Q: The target is NAC domain-containing protein 2-like isoform X1, from Macadamia integrifolia.

Target sequence: MDRGKEVKVSIPDLPGVRFRPDDCEVLYFLKDKLLGRLELPPGLIQENIDPYIYDPMELPKGDGFKRDKKAFFFTNKKENQTTKDGFWGHTTTEHIFDHDHILGLKKELVFSWAIQNQIIKTNWVSHEYSISPAIFSDEERRSIGEKIESYVVCGIHYKFVDPYDMSDEE

Starting antibody Fv, each chain numbered sequentially: VH: QVQLVQSGAEVKKPGASVKVSCKASGYTFTNADIQWVRQAPGQGLEWMGEIFPFLDDTEYTENFKDRVTMTRDTSTSTVYMELSSLRSEDTAVYYCARVFITDDYLGYADVWGQGTLVTVSS VL: DIQMTQSPSSLSASVGDRVTITCGASENIKDDLNWYQQKPGKAPKLLIYGADNLEDGVPSRFSGSGSGTDFTLTISSLQPEDFATYYCQNIGALPYTFGQGTKVEIK

Modelled complex:
Amino acid sequence: MDRGKEVKVSIPDLPGVRFRPDDCEVLYFLKDKLLGRLELPPGLIQENIDPYIYDPMELPKGDGFKRDKKAFFFTNKKENQTTKDGFWGHTTTEHIFDHDHILGLKKELVFSWAIQNQIIKTNWVSHEYSISPAIFSDEERRSIGEKIESYVVCGIHYKFVDPYDMSDEE
Amino acid sequence: QVQLVQSGAEVKKPGASVKVSCKASGYTFTNADIQWVRQAPGQGLEWMGEIFPFLDDTEYTENFKDRVTMTRDTSTSTVYMELSSLRSEDTAVYYCARVFITDDYLGYADVWGQGTLVTVSS
Amino acid sequence: DIQMTQSPSSLSASVGDRVTITCGASENIKDDLNWYQQKPGKAPKLLIYGADNLEDGVPSRFSGSGSGTDFTLTISSLQPEDFATYYCQNIGALPYTFGQGTKVEIK
């Protein structure tokens, strides 16, 4: 139990406990992964699946998705996030701070079907987290190399739509 | 204008089954979970389980796992809760409730059905 | 299962009183706790979600606090319409158990 740390890490301890890291916690997981010291149970953040090449219904989401409503992946940034029947489109970028210091970026991507010259926006969302190089020492940056800027965490989920805004959603 | 309208009261004998319906309107049925909560007379609330209509995913409390089935019909925007092998202690009001899930995945029951009284008489 | 223990089980109070209800979880559930109000013959009504977020339309005299295992619902100045039973609900781990309830009665 890490109650004494400035940034709490949300680690499931019992069956049924949800894995719901906040933005800072996700970025600290990425930092620890890059430094070779991540201590999460296997499978909470998947490593060997590129989530962006799948239509989201086809994406293997892991054992915890039913419980957590979200699946997390370590992956590398890509220029092109096209799938068999659609694509992931970038919508917004947000800076994530720990107190006064930028920790990283959070991008939102939305999946759209691209079928027969139609683009149909869905409620499938990815939150893609990139760590800031500034949080590493010079020695750490040399040790990790280019992965600091290319390695990311993605959280994939189905966004529930506000009832009052039904006309804008599919 | 979000509404959950439940089926009417039922009287059952021990050993029978009951199937309570919960019809949703005013929102996209597949975009929210429906949970079921019961309340025996003079007692507190008891969470029974939930269903996510989009993926047809269900979760049940261990106490009910062998006796409860939750299903949905997306064409009528209706969820069903079926409880089998009824006993006198199953006499309760059964509520369905819509669970709104925030962007940080915090769920809360913001809209409730009117409740369905199920009486199991010996 | 996470056990949710409310205290007190019942209390008597007068209009204008400050009322405090506590809810203890058997395991750490962070901020993942909701509070509901229920009047006789009615469905529960959401008051507070995520330990301290006031639901739209709920009067500001209601507030929630706490994290981890210890949570509190406070009514700063009790009104006639606040005589009801109050429930906490764990939403941090399946199953999403409720506390046993706290009945607030007229003194």

A: Every structure and outcome here is a computed view of the interface, not a laboratory measurement.

Q: What does VL L94F do in CDR-L3?

A: The modelled interface improves, and this becomes the parent. The starting design has no reliable placement, whereas F94 makes a backbone-to-backbone hydrogen bond with target G16 and rests against target R67. A flat ring may suit arginine better than branched leucine does.

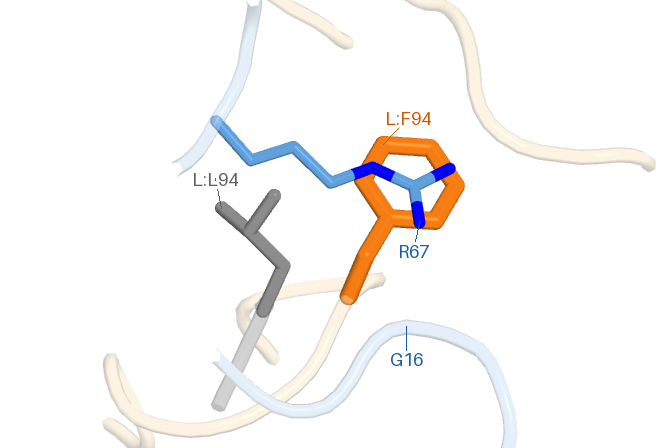
VL L94F near target G16 and R67, with the old side chain gray, the new one orange and target residues blue. Dashes in these pictures mark polar contacts in a single prediction; the text counts only contacts that most of the models share.

Q: What about VH F100V with VH L106H, both in CDR-H3?

A: The calculation strongly disfavors the pair, so the parent stays. F100 lay against target D162, and L106 against target R18 and R20; now the binding pose is uncertain. Lost hydrophobic surface could be responsible, at either position.

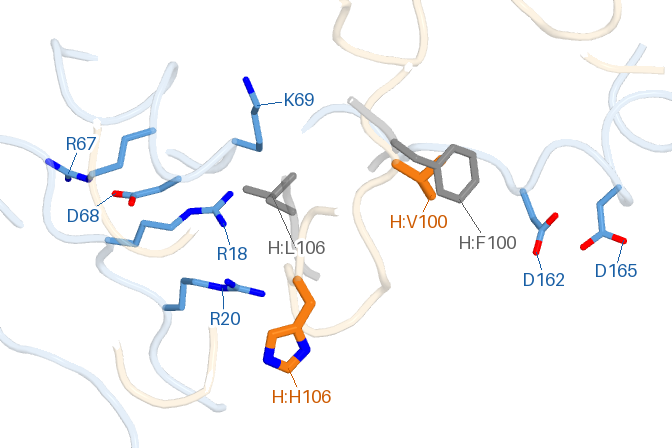
VH F100V and L106H, with target R18, R20 and D162 among the residues drawn.

Q: And VH L106K with VL F94Y?

A: The modelled interface deteriorates sharply, leaving no dependable pose, and both are dropped. Lysine brings positive charge to where leucine met target R18 and R20, while tyrosine adds a hydroxyl to the ring beside target R67. Repulsion is plausible, but the effects cannot be separated.

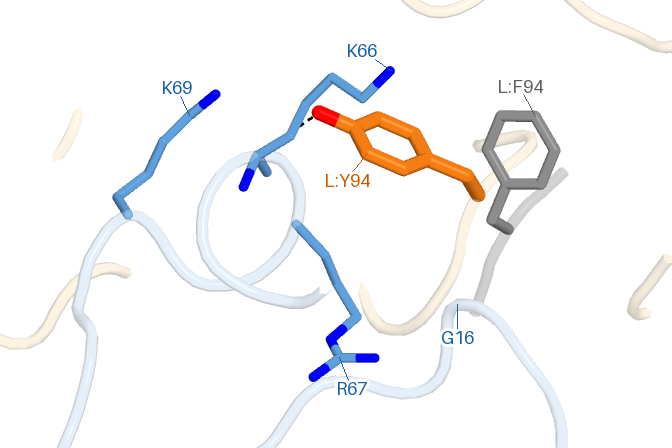
VL F94Y with target G16, K66, R67 and K69.

Q: How does VL A93Y fare in CDR-L3?

A: It is heavily disfavored and discarded. Alanine's methyl touched target V17, and with tyrosine the Fv has no clear placement. The space probably cannot accommodate a large ring.

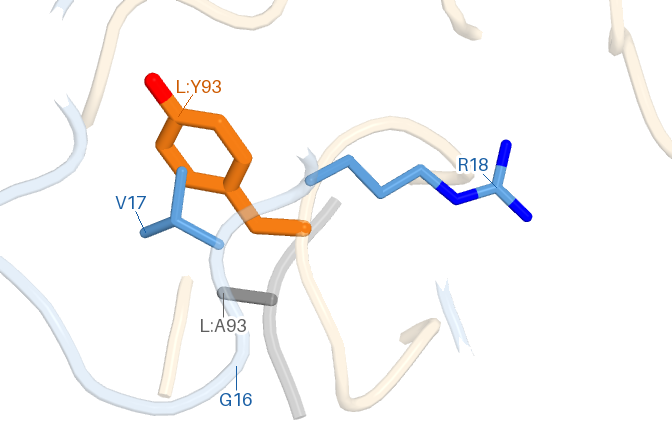
VL A93Y with target G16, V17 and R18.

Q: What follows from VH F54I and VH E59W in CDR-H2?

A: The modelled interface is about as good as before, so the parent stands. I54 keeps contact with target Y158 but loses W124. W59 trades a salt bridge to target R67 for a hydrogen bond to the target K66 backbone. VL F94 also leaves R67, but gains, including a VH E50 salt bridge to target K69, may compensate.

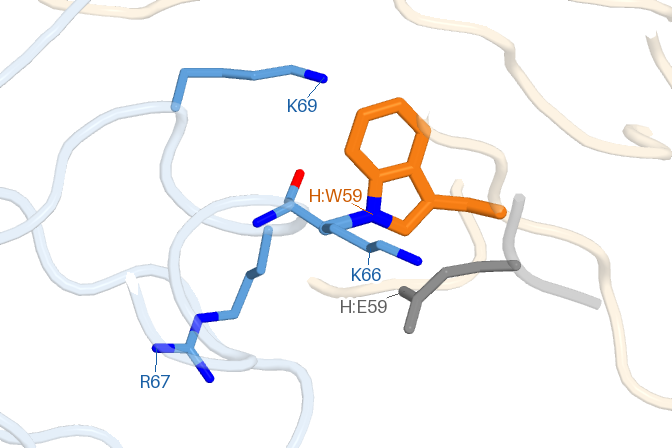
VH E59W with target K66, R67 and K69.

Q: Suppose VH D33T in CDR-H1 comes with VH F54W?

A: The calculation disfavors that by a wide margin, and neither is kept. No reliable pose remains. Threonine cannot reproduce the D33 salt bridge to target K69, and tryptophan may crowd target W124 and Y158, which F54 touched. Either could be costly.

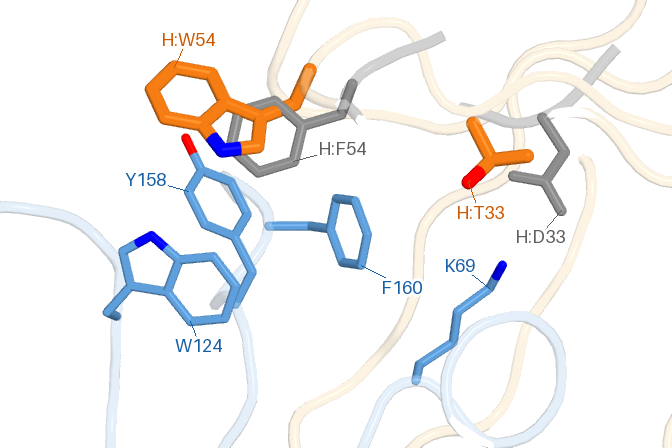
VH D33T and F54W with target K69, W124, Y158 and F160.

Q: What does VH G107S do in CDR-H3?

A: It makes little difference to the calculation, and the parent stays. Glycine had no consistent contact, and serine only grazes target R18. VH Y105 gains hydrogen bonds to target K70 and H157, without a net benefit.

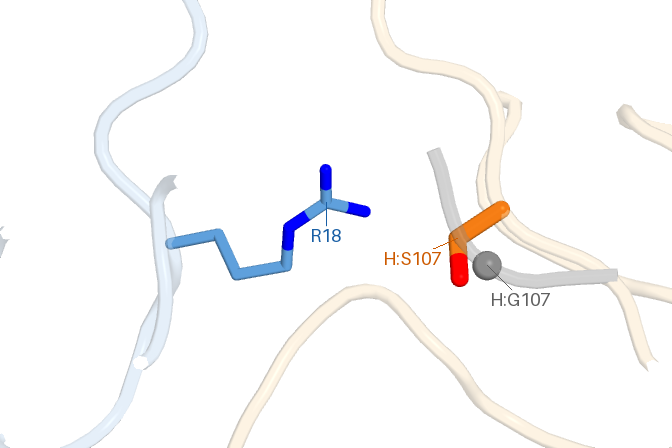
VH G107S near target R18, with the old binder laid onto the new pose.

Q: And VH D33S with VL E27D in CDR-L1?

A: The modelled interface deteriorates, so both are left behind. The pose becomes uncertain. Serine removes the charge that paired with target K69, and the shorter aspartate may not reach target L14 as E27 did. Both D33 replacements suggest that its charge matters, though neither comes alone.

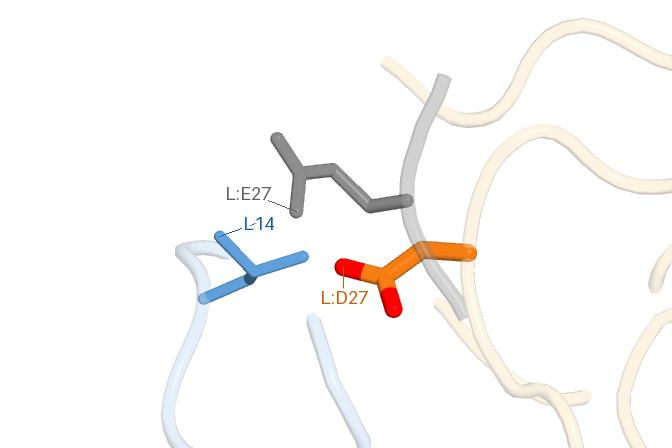
VL E27D beside target L14.

Q: What about VL K30R, also in CDR-L1?

A: The calculation favors it, giving a new parent. Lysine had no lasting contact, while arginine just brushes target E25. Its broader charged group may reach that acid more easily, although so faint a contact explains little.

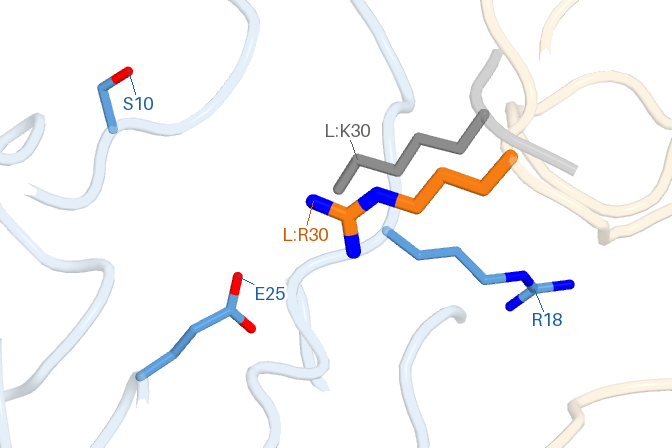
VL K30R with target S10, R18 and E25.

Q: How does VL F94Y do on its own?

A: It is disfavored, and F94 stays. Tyrosine still touches target R67, but the backbone bond to target G16 gives way to a hydrogen bond with the target K66 backbone. The pose shifts, and VH E59 switches its salt bridge from R67 to K66. The hydroxyl may draw the loop into a less suitable position.

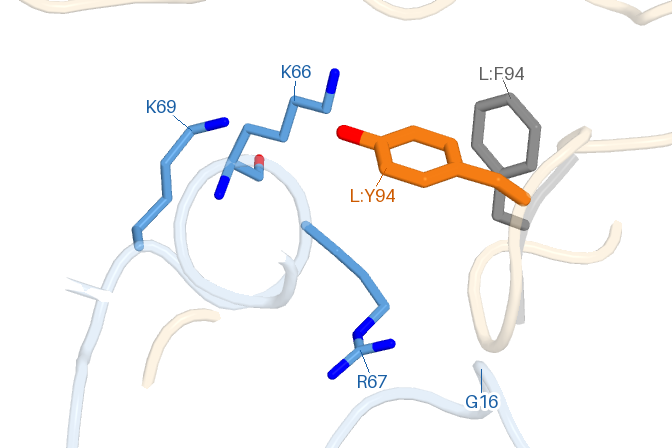
VL F94Y with target G16, K66, R67 and K69.

Q: What happens with VH Y27G in CDR-H1?

A: The modelled interface holds level, and the parent is retained. Neither residue contacts the target consistently. The pose moves, bringing VH N31 and F52 against target Y158 while VH T102 and D103 lose backbone bonds to target R20, an apparently even trade.

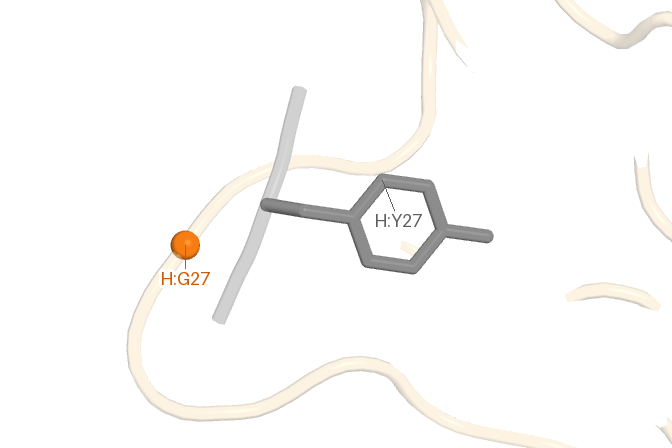
VH Y27G, with no target residue close enough to be drawn.

Q: And VH F52L in CDR-H2 with VL D56H in CDR-L2?

A: The pair is disfavored and set aside. F52 lay against target K69 and F160, and leucine holds neither. VL position 56 has no regular contact before or after, so the missing ring is the likelier cause, though it is not isolated.

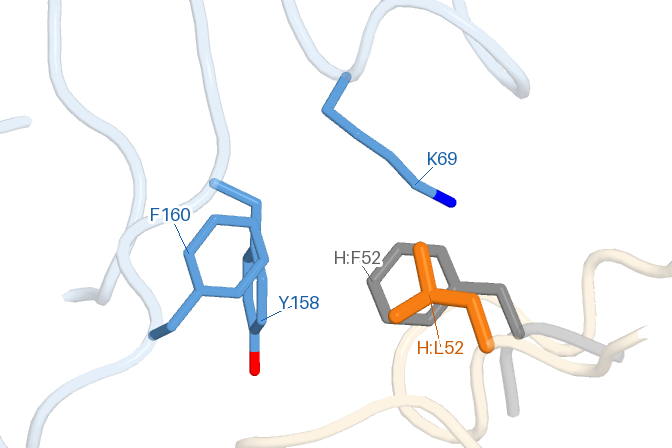
VH F52L with target K69, Y158 and F160.

Q: What does VH I101F bring to CDR-H3?

A: The calculation is essentially indifferent, so the parent keeps isoleucine. Both side chains touch target K69 and F160, suggesting that either hydrophobic shape fits. Target R20 changes partners, from VH T102 and D103 to VH D104.

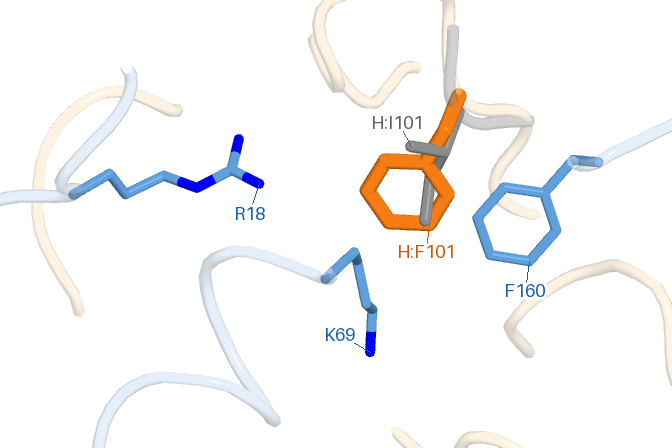
VH I101F with target R18, K69 and F160.

Q: What about VH Y108F in CDR-H3 with VL F94M?

A: The modelled interface deteriorates greatly, and both are rejected. There is no trustworthy pose. Y108 had no stable target contact, whereas flexible methionine replaces the ring against target R67. That points toward VL position 94, although the Y108 hydroxyl might support the antibody's own structure.

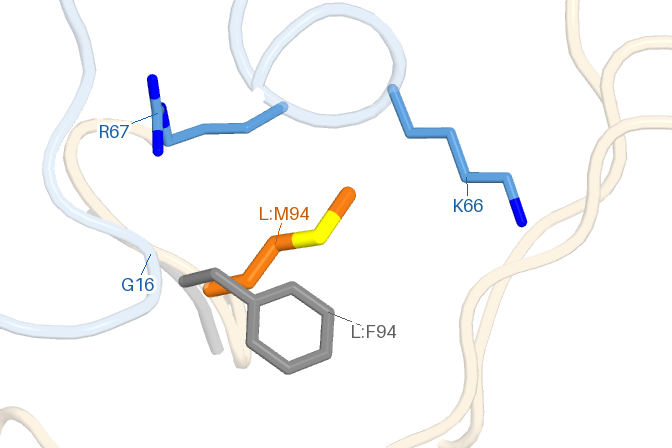
VL F94M with target G16, K66 and R67.

Q: How does VH Y105G fare in CDR-H3?

A: The modelled interface improves, making this the parent. Tyrosine had no persistent contact, but glycine's backbone hydrogen-bonds to target R18. The pose shifts: VH A32 meets target F160, VH F52 moves from target K69 to Y158, and VH E50 pairs with K69, while VH T102 and D103 release target R20. Removing the bulky ring may let the loop settle closer.

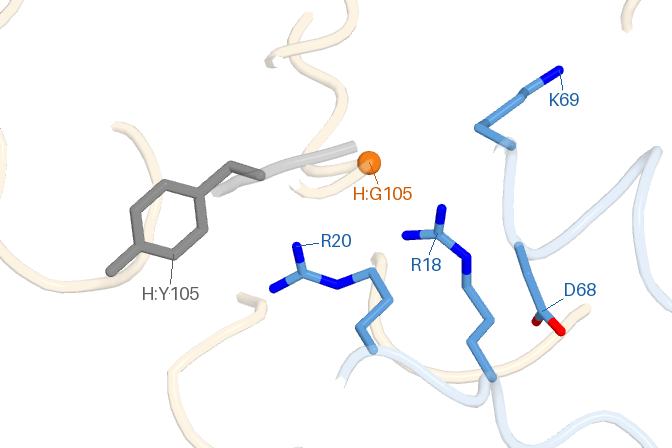
VH Y105G with target R18, R20, D68 and K69, the old binder laid onto the new pose.

Q: And VH F54L together with VH I101F?

A: The calculation favors the combination, and both enter the parent. L54 keeps the ring's contacts with target M57, W124 and Y158, while F101 adds target R18 to K69 and F160. VH L55 reaches target F65, VL D31 forms a salt bridge with target R20, and VH D110 is no longer near the like-charged target D162. I101F alone was neutral in an earlier parent, so the gain could come from L54, the pairing or the changed context.

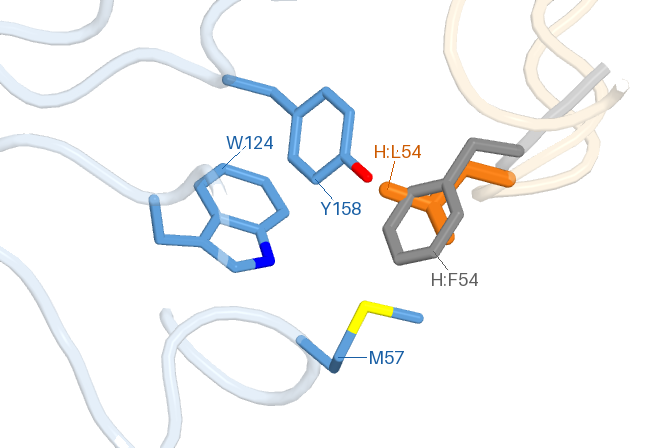
VH F54L with target M57, W124 and Y158.

Q: What about VH G105E with VL D32W in CDR-L1?

A: The modelled interface deteriorates, and the parent stays. E105 keeps the backbone bond to target R18 and adds contact with target R20, K69 and H157, but VH D103 loses its hydrogen bond to H157. W32 lies against R18 and R20, giving up aspartate's salt bridge to R20. The extra contact apparently fails to repay those losses, though neither mutation can be singled out.

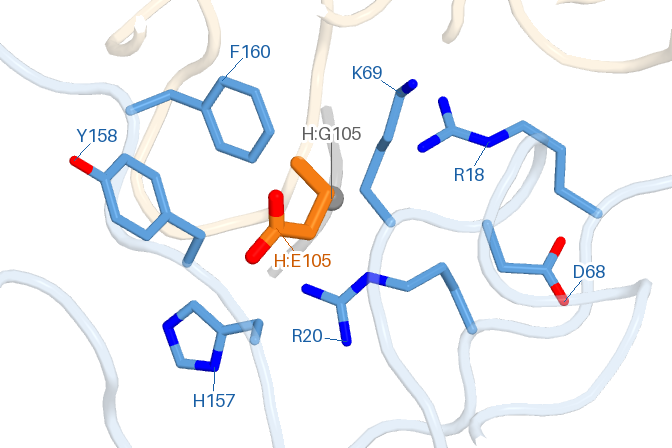
VH G105E, with target R18, R20, K69 and H157 among the residues drawn.

Q: Which design is best overall?

A: The one carrying VL L94F and K30R with VH Y105G, F54L and I101F. The calculation favors it far above the start and predicts its interface with confidence.

Its sequence: VH: QVQLVQSGAEVKKPGASVKVSCKASGYTFTNADIQWVRQAPGQGLEWMGEIFPLLDDTEYTENFKDRVTMTRDTSTSTVYMELSSLRSEDTAVYYCARVFFTDDGLGYADVWGQGTLVTVSS VL: DIQMTQSPSSLSASVGDRVTITCGASENIRDDLNWYQQKPGKAPKLLIYGADNLEDGVPSRFSGSGSGTDFTLTISSLQPEDFATYYCQNIGAFPYTFGQGTKVEIK

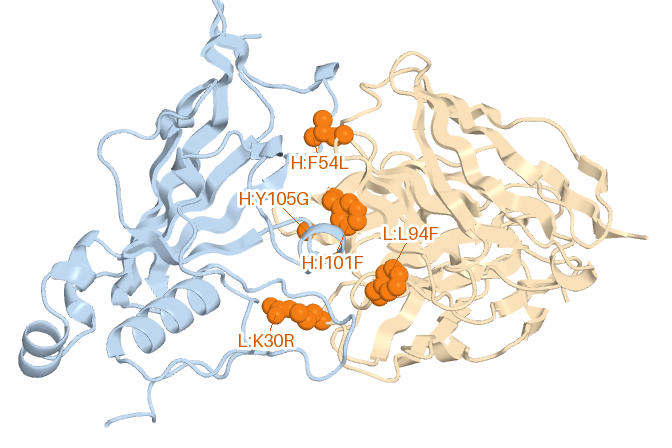
The whole final complex, target pale blue and binder pale orange, with side chains that differ from the start as orange spheres.

Q: What does this target want from a binder?

A: The predictions favor acids facing its basic residues: VH D33 and E50 at target K69, VH E59 at target R67, and VL D31 and D32 at target R20. VL R30 supplies the opposite charge for target E25.

They also favor hydrophobic side chains, with rings at VH 52, 100 and 101 around target F160, leucines at VH 54 and 55 against target M57 and W124, and phenylalanine at VL 94 beside target R67. Along target G16 to R20, backbone hydrogen bonds from CDR-L3 and CDR-H3 go with small residues at VL 93 and VH 105.

The clearest things to avoid are tyrosines at VL 93 and 94. With less certainty, since those mutations come in pairs, the predictions also disfavor removing the acids at VH 33 or VL 32, losing the ring at VH 52 or 100, and replacing VH L106 with histidine or lysine.